Engineer: The site on this bacterial IS200/IS605 family transposase mixes exposed strand backbone, which needs hydrogen-bond partners, with hydrophobic side chains and nearby charges. How does an antibody Fv satisfy all three?

The target is: MGKHYRKSSHSVFSIEVHIVWITKYRYKVLKGDVAIRTRDMIRRICTEENAEILSGVVSDDHVHILVSIDPSTSISKLVQYLKGKSSRKLQQDFPHLKKRYWGQHLWARGYFAVSTGNVSSKMIEEYIAHHFEEEDQGGDLFRIE

The starting Fv is: VH: QVQLQESGPGLVKPSETLSLTCTVSGFSVSYYFWHWVRQAPGKGLEWLGVILTSGRTRYNTPFTSRLTISVDTSKNQFSLKLSSVTAADTAVYYCARNDWFSFDHWGQGTLVTVSS VL: EIVLTQSPDFQSVTPKEKVTITCRASQSVVPLLHWYQQKPDQSPKLLIKHASTLESGIPSRFSGSGSGTDFTLTINSLEAEDAATYYCQQTYTSRSTFGQGTKLEIK

Backbone model:
């Protein structure tokens, strides 16, 4: 399965995946220059990881991207790079973020991912609307991958 | 300030290739996605295609055999070529910047007339 | 292919009235739906992005709402300069589409 090349004119390549993650505590910090720098970092990291951004939005308290990836690409590793590098760099570049988060992580733990073949805007909207401080609720019970 | 300017011939003969260039100022063409959109006289907006930061393209289905979008980073430009044009390709052609998947900047548009 | 259907196609309106334009998508989109204004002989201008976020410099009389398949652009207290054609656009897929447009005229 994983080592065999699937070949057809329709399925030679990539999987398209919606990925969503939120700011820790749902603080609305992704505004102005912070949002611009966040977008730039997401583009750069995706390029380095051979992930192609097809659509997305950086909102005040969450990020939503549609990416095209090779089936062998680990979504969890891509998200770890996106979240880890951006949290560090944004807090370095914007002192008010470093103060607001006490130098800790900008992003809540976890993320939501769904392929376009099973896309439901309601599922994505529910994650964004109802997801809150997973770390305050005991971790893995609310982790979505 | 980001500014976009379309340029190219306003008149193209049937069966020839329509060729347009969008010159970008105020920001690098390498950092955003760039679109072409057209509007036939009296009609609505028609999305033609996009060039991604990877250099890959996505085209509107009817145009996949005739449309080429490319980028020239040294001139800070991106371009459109539409082959085998007919009178149905007469339209105002717009270039647009995609900033996180809304089109926040548009060129002024350039009318291309396909006529003998 | 995601088809966007606007309603109405045309409306003649009186200044200071509230105007509502709808956009219905053929399948669910996340709030990756946008509204543009186009005045005669001008380029389209972004009004509302991501269903409800007002673009910088756009008057507060414009607002957007909706989710799933049904979206609405509202103009509270129409002004004379709002006479234009309005388009919705989805960017939920890599191949974007526009609605057919709604033309507003002032009486």
């Amino acid at each position: 399965m994983g080592k065999h090349y699937r070949k057809s004119s329709h399925s030679v390549f990539s999987i398209e995946v919606h990925i969503v993650w939120i700011t820790k505590y749902r603080y609305k910090v992704l505004k102005g220059d912070v949002a611009i720098r966040t977008r730039d970092m997401i583009r750069r990291i995706c390029t380095e990881e051979n992930a192609e951004i097809l659509s997305g939005v950086v909102s005040d308290d969450h990020v939503h991207i549609l990416v095209s990836i090779d089936p062998s690409t680990s979504i969890s590793k891509l998200v770890q790079y996106l979240k880890g590098k951006s949290s560090r760099k944004l807090q370095q570049d914007f002192p008010h973020l470093k103060k607001r988060y006490w130098g800790q992580h900008l992003w809540a733990r976890g993320y939501f991912a769904v392929s376009t073949g099973n896309v439901s805007s309601k599922m994505i909207e529910e994650y964004i609307a109802h997801h809150f401080e997973e770390e305050d609720q005991g971790g893995d019970l609310f982790r979505i991958e | 300030q980001v500014q976009l300017q379309e340029s190219g011939p306003g008149l193209v003969k049937p069966s020839e290739t329509l060729s347009l260039t969008c010159t970008v100022s105020g920001f690098s063409v390498s950092y955003y996605f760039w679109h072409w959109v057209r509007q036939a006289p009296g009609k609505g907006l028609e999305w033609l295609g996009v060039i991604l930061t990877s250099g890959r393209t996505r085209y509107n289905t009817p145009f996949t055999s005739r449309l080429t979008i490319s980028v020239d980073t040294s001139k800070n430009q991106f371009s459109l070529k539409l082959s085998s044009v007919t009178a149905a390709d007469t339209a105002v052609y717009y270039c647009a910047r995609n900033d996180w998947f809304s089109f926040d900047h548009w060129g002024q548009g350039t009318l291309v007339t396909v006529s003998s | 292919e995601i088809v966007l259907t606007q309603s109405p196609d045309f409306q003649s309106v009186t200044p200071k009235e509230k105007v509502t334009i709808t956009c219905r998508a053929s399948q669910s989109v996340v709030p990756l739906l946008h509204w543009y204004q186009q005045k005669p002989d001008q380029s389209p201008k972004l009004l509302i992005k991501h269903a409800s976020t007002l673009e910088s410099g756009i008057p507060s009389r414009f607002s957007g709402s909706g989710s799933g398949t049904d979206f609405t652009l509202t103009i509270n207290s129409l002004e004379a300069e709002d006479a234009a054609t309005y388009y919705c656009q989805q960017t939920y897929t890599s191949r974007s589409t526009f609605g057919q447009g709604t033309k507003l005229e002032i009486k």

Analyst: The structures and binding changes here are computational predictions, not observations. Binder residues carry VH or VL, unprefixed residues are the target's, and numbering runs sequentially along each chain rather than by an antibody scheme.

Engineer: What does VH F101→L do in CDR-H3?

Analyst: It is predicted to stabilize the complex greatly, and becomes the baseline. Phenylalanine lies along the strand from I53 to G56, whereas leucine rests against helix residue R39. VH F33 gains packing on E52 and L54, and the VH T53 backbone bonds to E52, though losses include the salt bridge from VH D99 to R43. The smaller side chain may let the neighboring loops settle better.

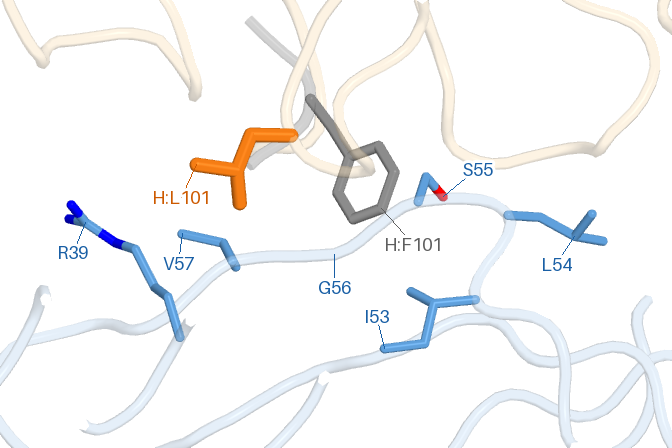
VH F101→L is shown near R39 and I53 to V57, with the old side chain gray, the new one orange and target residues blue. Each close-up shows one of several predicted models, with close polar atoms joined by dashes; a bond that most other predictions lack is treated as absent in the text.

Engineer: And VL S28→G, in CDR-L1?

Analyst: Predicted affinity is about the same, so serine stays. Glycine keeps the backbone hydrogen bond to S121 but loses serine's bond to E125, suggesting that the latter adds little.

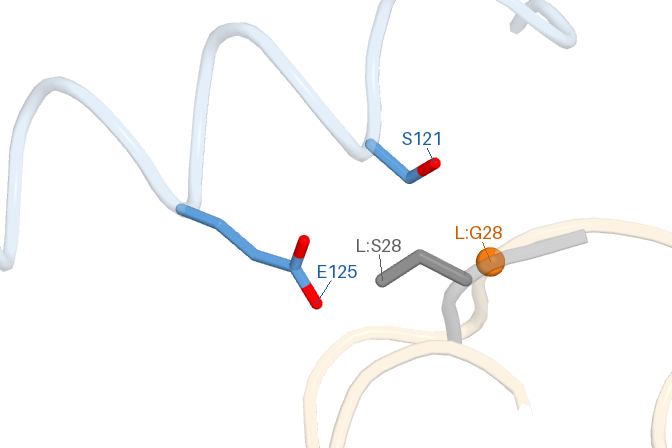
VL S28→G is shown with S121 and E125.

Engineer: How does VH W100→H fare in CDR-H3?

Analyst: It is a far poorer predicted binder. Tryptophan sits between helix and strands, touching R39, I42, I53, S55, G56 and I65, and pairs its backbone with that of G56. The histidine design has no reliable placement, but a smaller, more polar ring probably cannot fill that space.

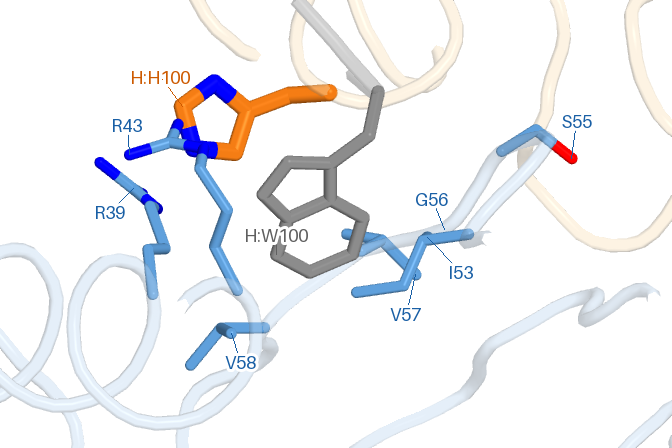
VH W100→H is overlaid on the baseline pose near R39, I53 and G56.

Engineer: What about its neighbor, VH D99→Y?

Analyst: That is expected to hurt badly. Aspartate only grazes R43, and the tyrosine design's position is uncertain, so contacts do not explain the drop. Lost charge near the arginine or added bulk could matter.

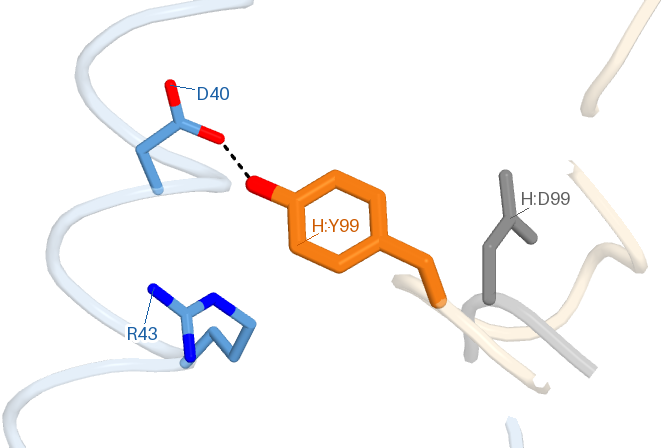
VH D99→Y appears beside D40 and R43.

Engineer: In CDR-H2, what comes of VH L52→R?

Analyst: It is predicted to destabilize the complex severely. Leucine lies against E52 and L54, while arginine yields no dependable binding geometry. Despite the nearby glutamate, this spot seems to prefer compact hydrophobic packing to a long, positive side chain.

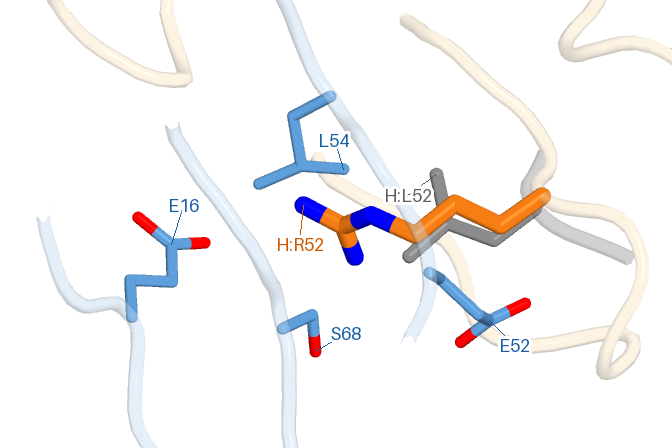
VH L52→R is overlaid on the baseline pose near E52 and L54.

Engineer: And VH W100→Y?

Analyst: The mutation is expected to reduce affinity sharply, and its contacts cannot be assigned with confidence. Aromatic character alone appears insufficient: tyrosine's single ring may not span the surface from I42 to I65 as tryptophan's fused rings do.

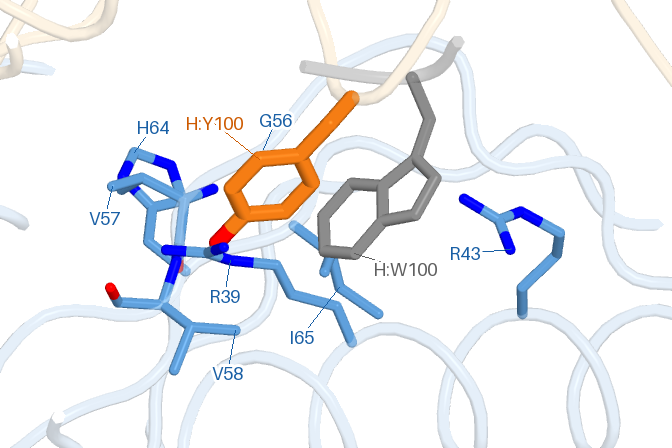
VH W100→Y is overlaid on the baseline pose near R39, G56 and I65.

Engineer: What does VH F33→Y do in CDR-H1?

Analyst: Predicted binding is essentially unchanged, and the baseline stands. Phenylalanine touches E52, I53 and L54. Tyrosine loses L54 but adds a hydrogen bond to the I53 backbone, perhaps an even trade.

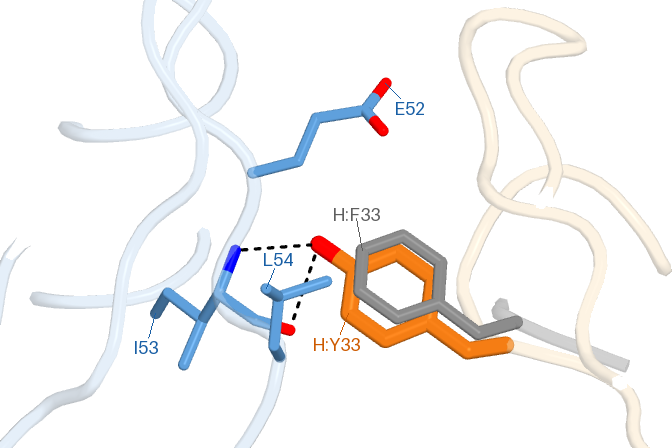
VH F33→Y is shown with E52, I53 and L54.

Engineer: How about VH W100→S?

Analyst: This design is a much poorer predicted binder, with no trustworthy pose. Serine could in principle keep the backbone bond to G56, but it offers almost none of tryptophan's hydrophobic surface.

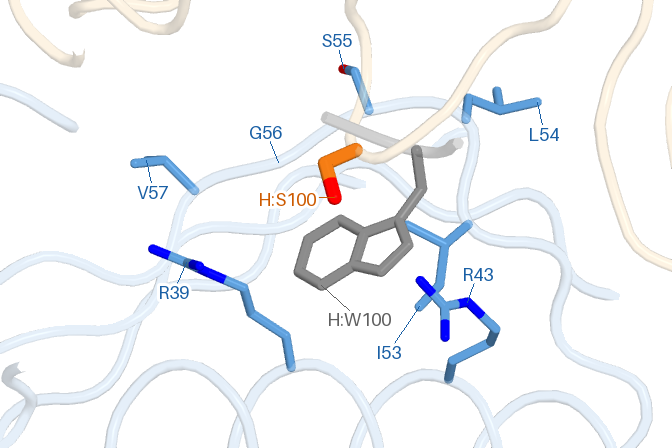
VH W100→S is overlaid on the baseline pose near R39 and I53 to V57.

Engineer: What happens with VL V30→S in CDR-L1?

Analyst: It is expected to hurt. Valine nestles against H64, S121 and I124, where a strand meets a helix. Serine instead hydrogen-bonds to E125 and, through its backbone, to S121, while VL S28 loses those same bonds. The polar contacts thus seem merely to change hands, leaving the lost packing uncompensated.

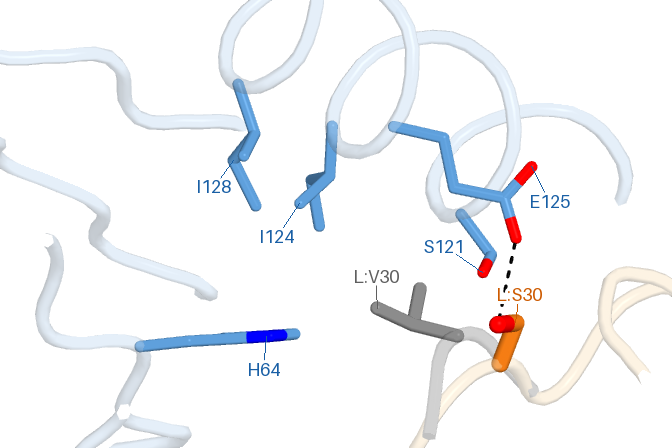
VL V30→S appears among H64, S121, I124 and E125.

Engineer: And VH Y31→E, in CDR-H1?

Analyst: It is expected neither to help nor to hurt, so tyrosine remains. The ring only brushes R43, and glutamate finds no lasting contact. An opposite charge in the vicinity does not guarantee a salt bridge.

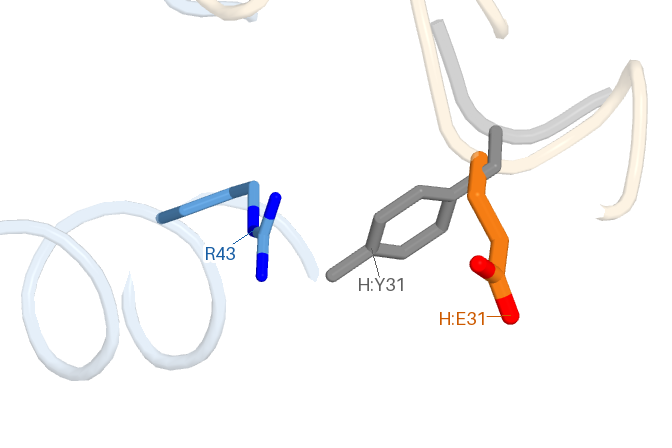
VH Y31→E is shown beside R43.

Engineer: What is the prediction for VH W100→T?

Analyst: It is predicted to destabilize the complex greatly, leaving the binding mode unresolved. Threonine's branched side chain presumably falls well short of I42 and I65. As with histidine, tyrosine and serine, the likely cost is tryptophan's broad packing.

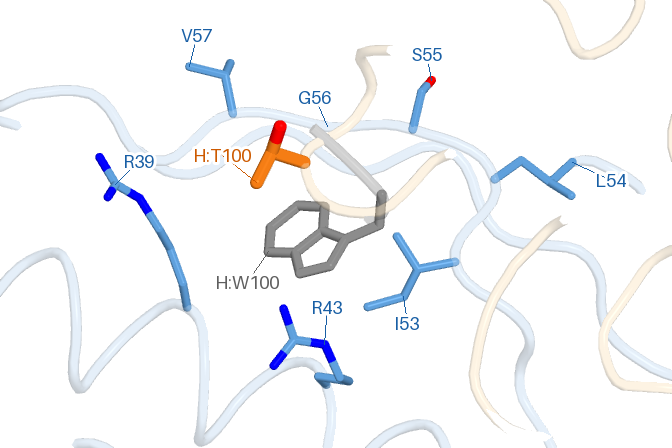
VH W100→T is overlaid on the baseline pose near R39, R43 and I53 to V57.

Engineer: How does VH F33→N compare?

Analyst: It is expected to enhance affinity, and becomes the baseline alongside VH L101. Asparagine exchanges the ring's packing on E52, I53 and L54 for a hydrogen bond to the I53 backbone. VH S54 gains packing on E52, although other CDR-H2 contacts with E52 and S14 disappear. Tyrosine bonds to that backbone too without benefit, so the advantage may lie in reaching the strand with a short side chain.

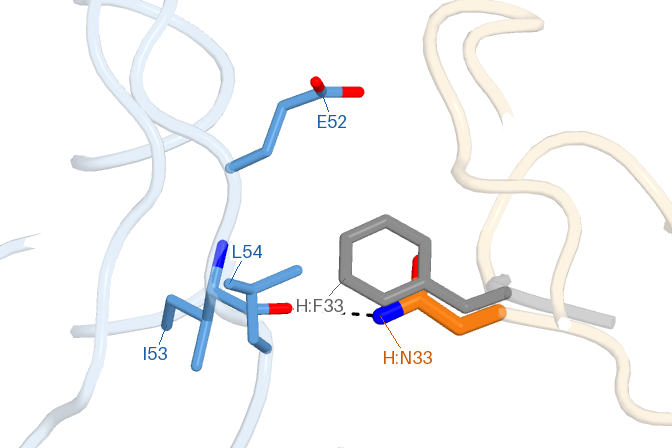
VH F33→N is shown with E52, I53 and L54.

Engineer: In CDR-L3, what does VL Y92→V do?

Analyst: It makes a poorer predicted binder. Tyrosine lies against H18, S121 and I124 and hydrogen-bonds to the S121 backbone. Valine retains only the position's backbone bond to H18, and VL S28 and VL V30 lose helix contacts as well. Tyrosine's reach probably helps hold VL against that helix.

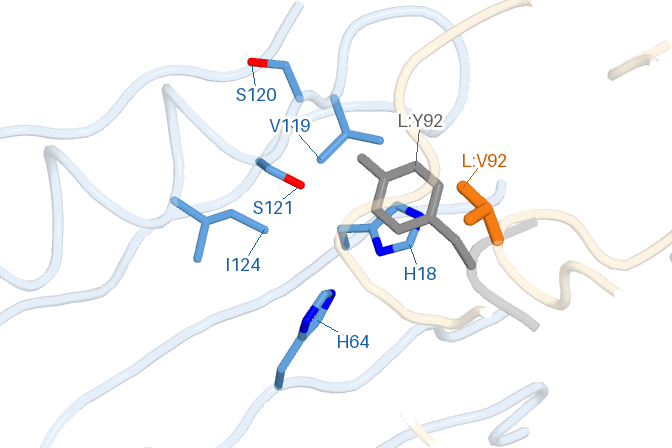
VL Y92→V appears among H18, H64, S121 and I124.

Engineer: And VL S28→R?

Analyst: Predicted stability stays about level, and serine is kept. Arginine preserves the backbone bond to S121 and forms a salt bridge with E125, but also presses against positively charged K122. Attraction and repulsion may cancel, or, as glycine suggests, this side chain may simply matter little.

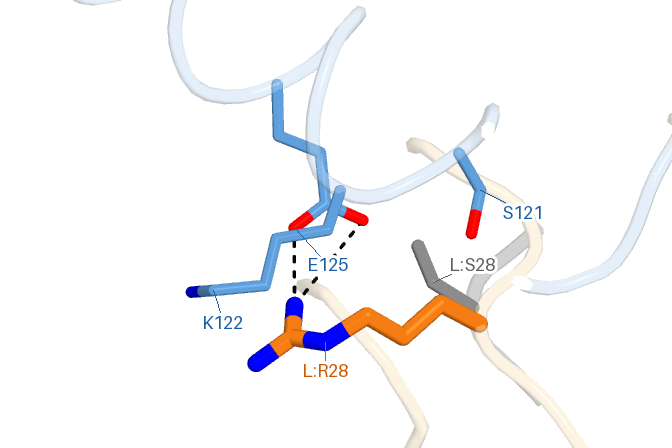
VL S28→R is shown with S121, K122 and E125.

Engineer: What follows from VH L101→R?

Analyst: It is expected to reduce affinity greatly. In the current baseline, leucine touches R39 and V57. Arginine loses V57 and brings its positive charge close to R39, while VH W100 loses V58 and VL V30 loses H64 and I124. Repulsion plausibly shifts the interface, and new contacts with R43 do not make up for it.

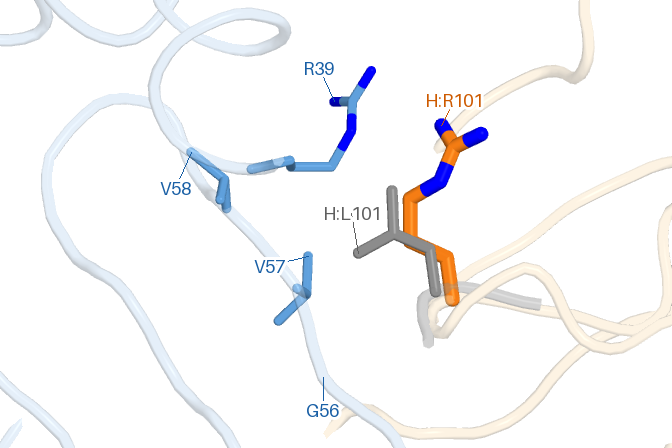
VH L101→R appears near R39 and G56 to V58.

Engineer: What about VL P31→N, in CDR-L1?

Analyst: This design is a better predicted binder and becomes the baseline. Proline skims V57, and asparagine only lightly meets V57 and S59, so the contacts do not account for the gain. Relaxing proline's backbone constraint is one possibility.

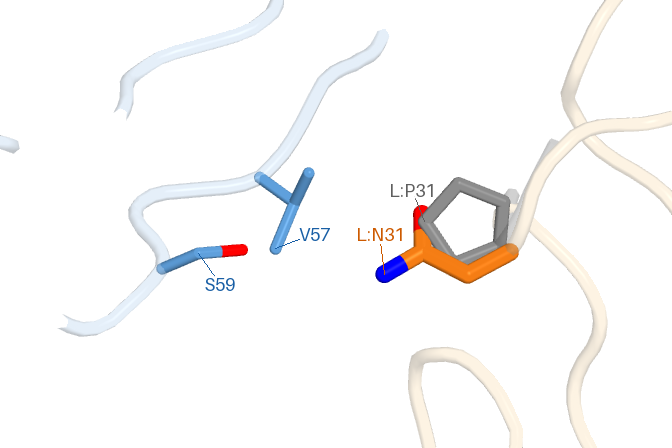
VL P31→N is shown with V57 and S59.

Engineer: Which design ranks highest overall?

Analyst: The one combining VH F101→L, VH F33→N and VL P31→N. It is a far better predicted binder than the start, with a confidently modelled interface.

Its sequence is: VH: QVQLQESGPGLVKPSETLSLTCTVSGFSVSYYNWHWVRQAPGKGLEWLGVILTSGRTRYNTPFTSRLTISVDTSKNQFSLKLSSVTAADTAVYYCARNDWLSFDHWGQGTLVTVSS VL: EIVLTQSPDFQSVTPKEKVTITCRASQSVVNLLHWYQQKPDQSPKLLIKHASTLESGIPSRFSGSGSGTDFTLTINSLEAEDAATYYCQQTYTSRSTFGQGTKLEIK

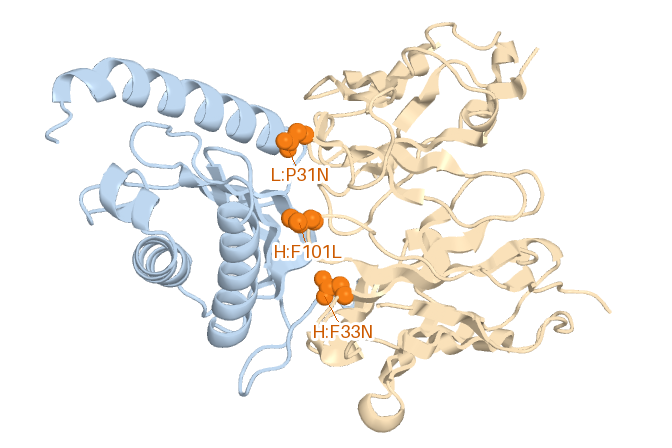
The whole complex shows the target in pale blue and the binder in pale orange, with side chains that differ from the start as orange spheres.

Engineer: What does this target want from a binder?

Analyst: The predictions favor tryptophan at VH 100, packed between helix and strands with its backbone paired to G56. Around it they favor leucine at VH 101 against R39, leucine at VH 52 on E52 and L54, and a short hydrogen-bonding asparagine at VH 33 for the I53 backbone. VL V30 and VL Y92 supply hydrophobic and aromatic packing around H18, H64 and I124. Aspartate at VH 99 and asparagine at VL 31 are preferred for less clear reasons, while VL 28 and VH 31 tolerate the mutations considered.

The predictions disfavor shrinking VH W100, placing arginine at VH 52 or VH 101, crowding VH 99 with tyrosine or VH 101 with phenylalanine, and giving up the packing of VL V30 or VL Y92.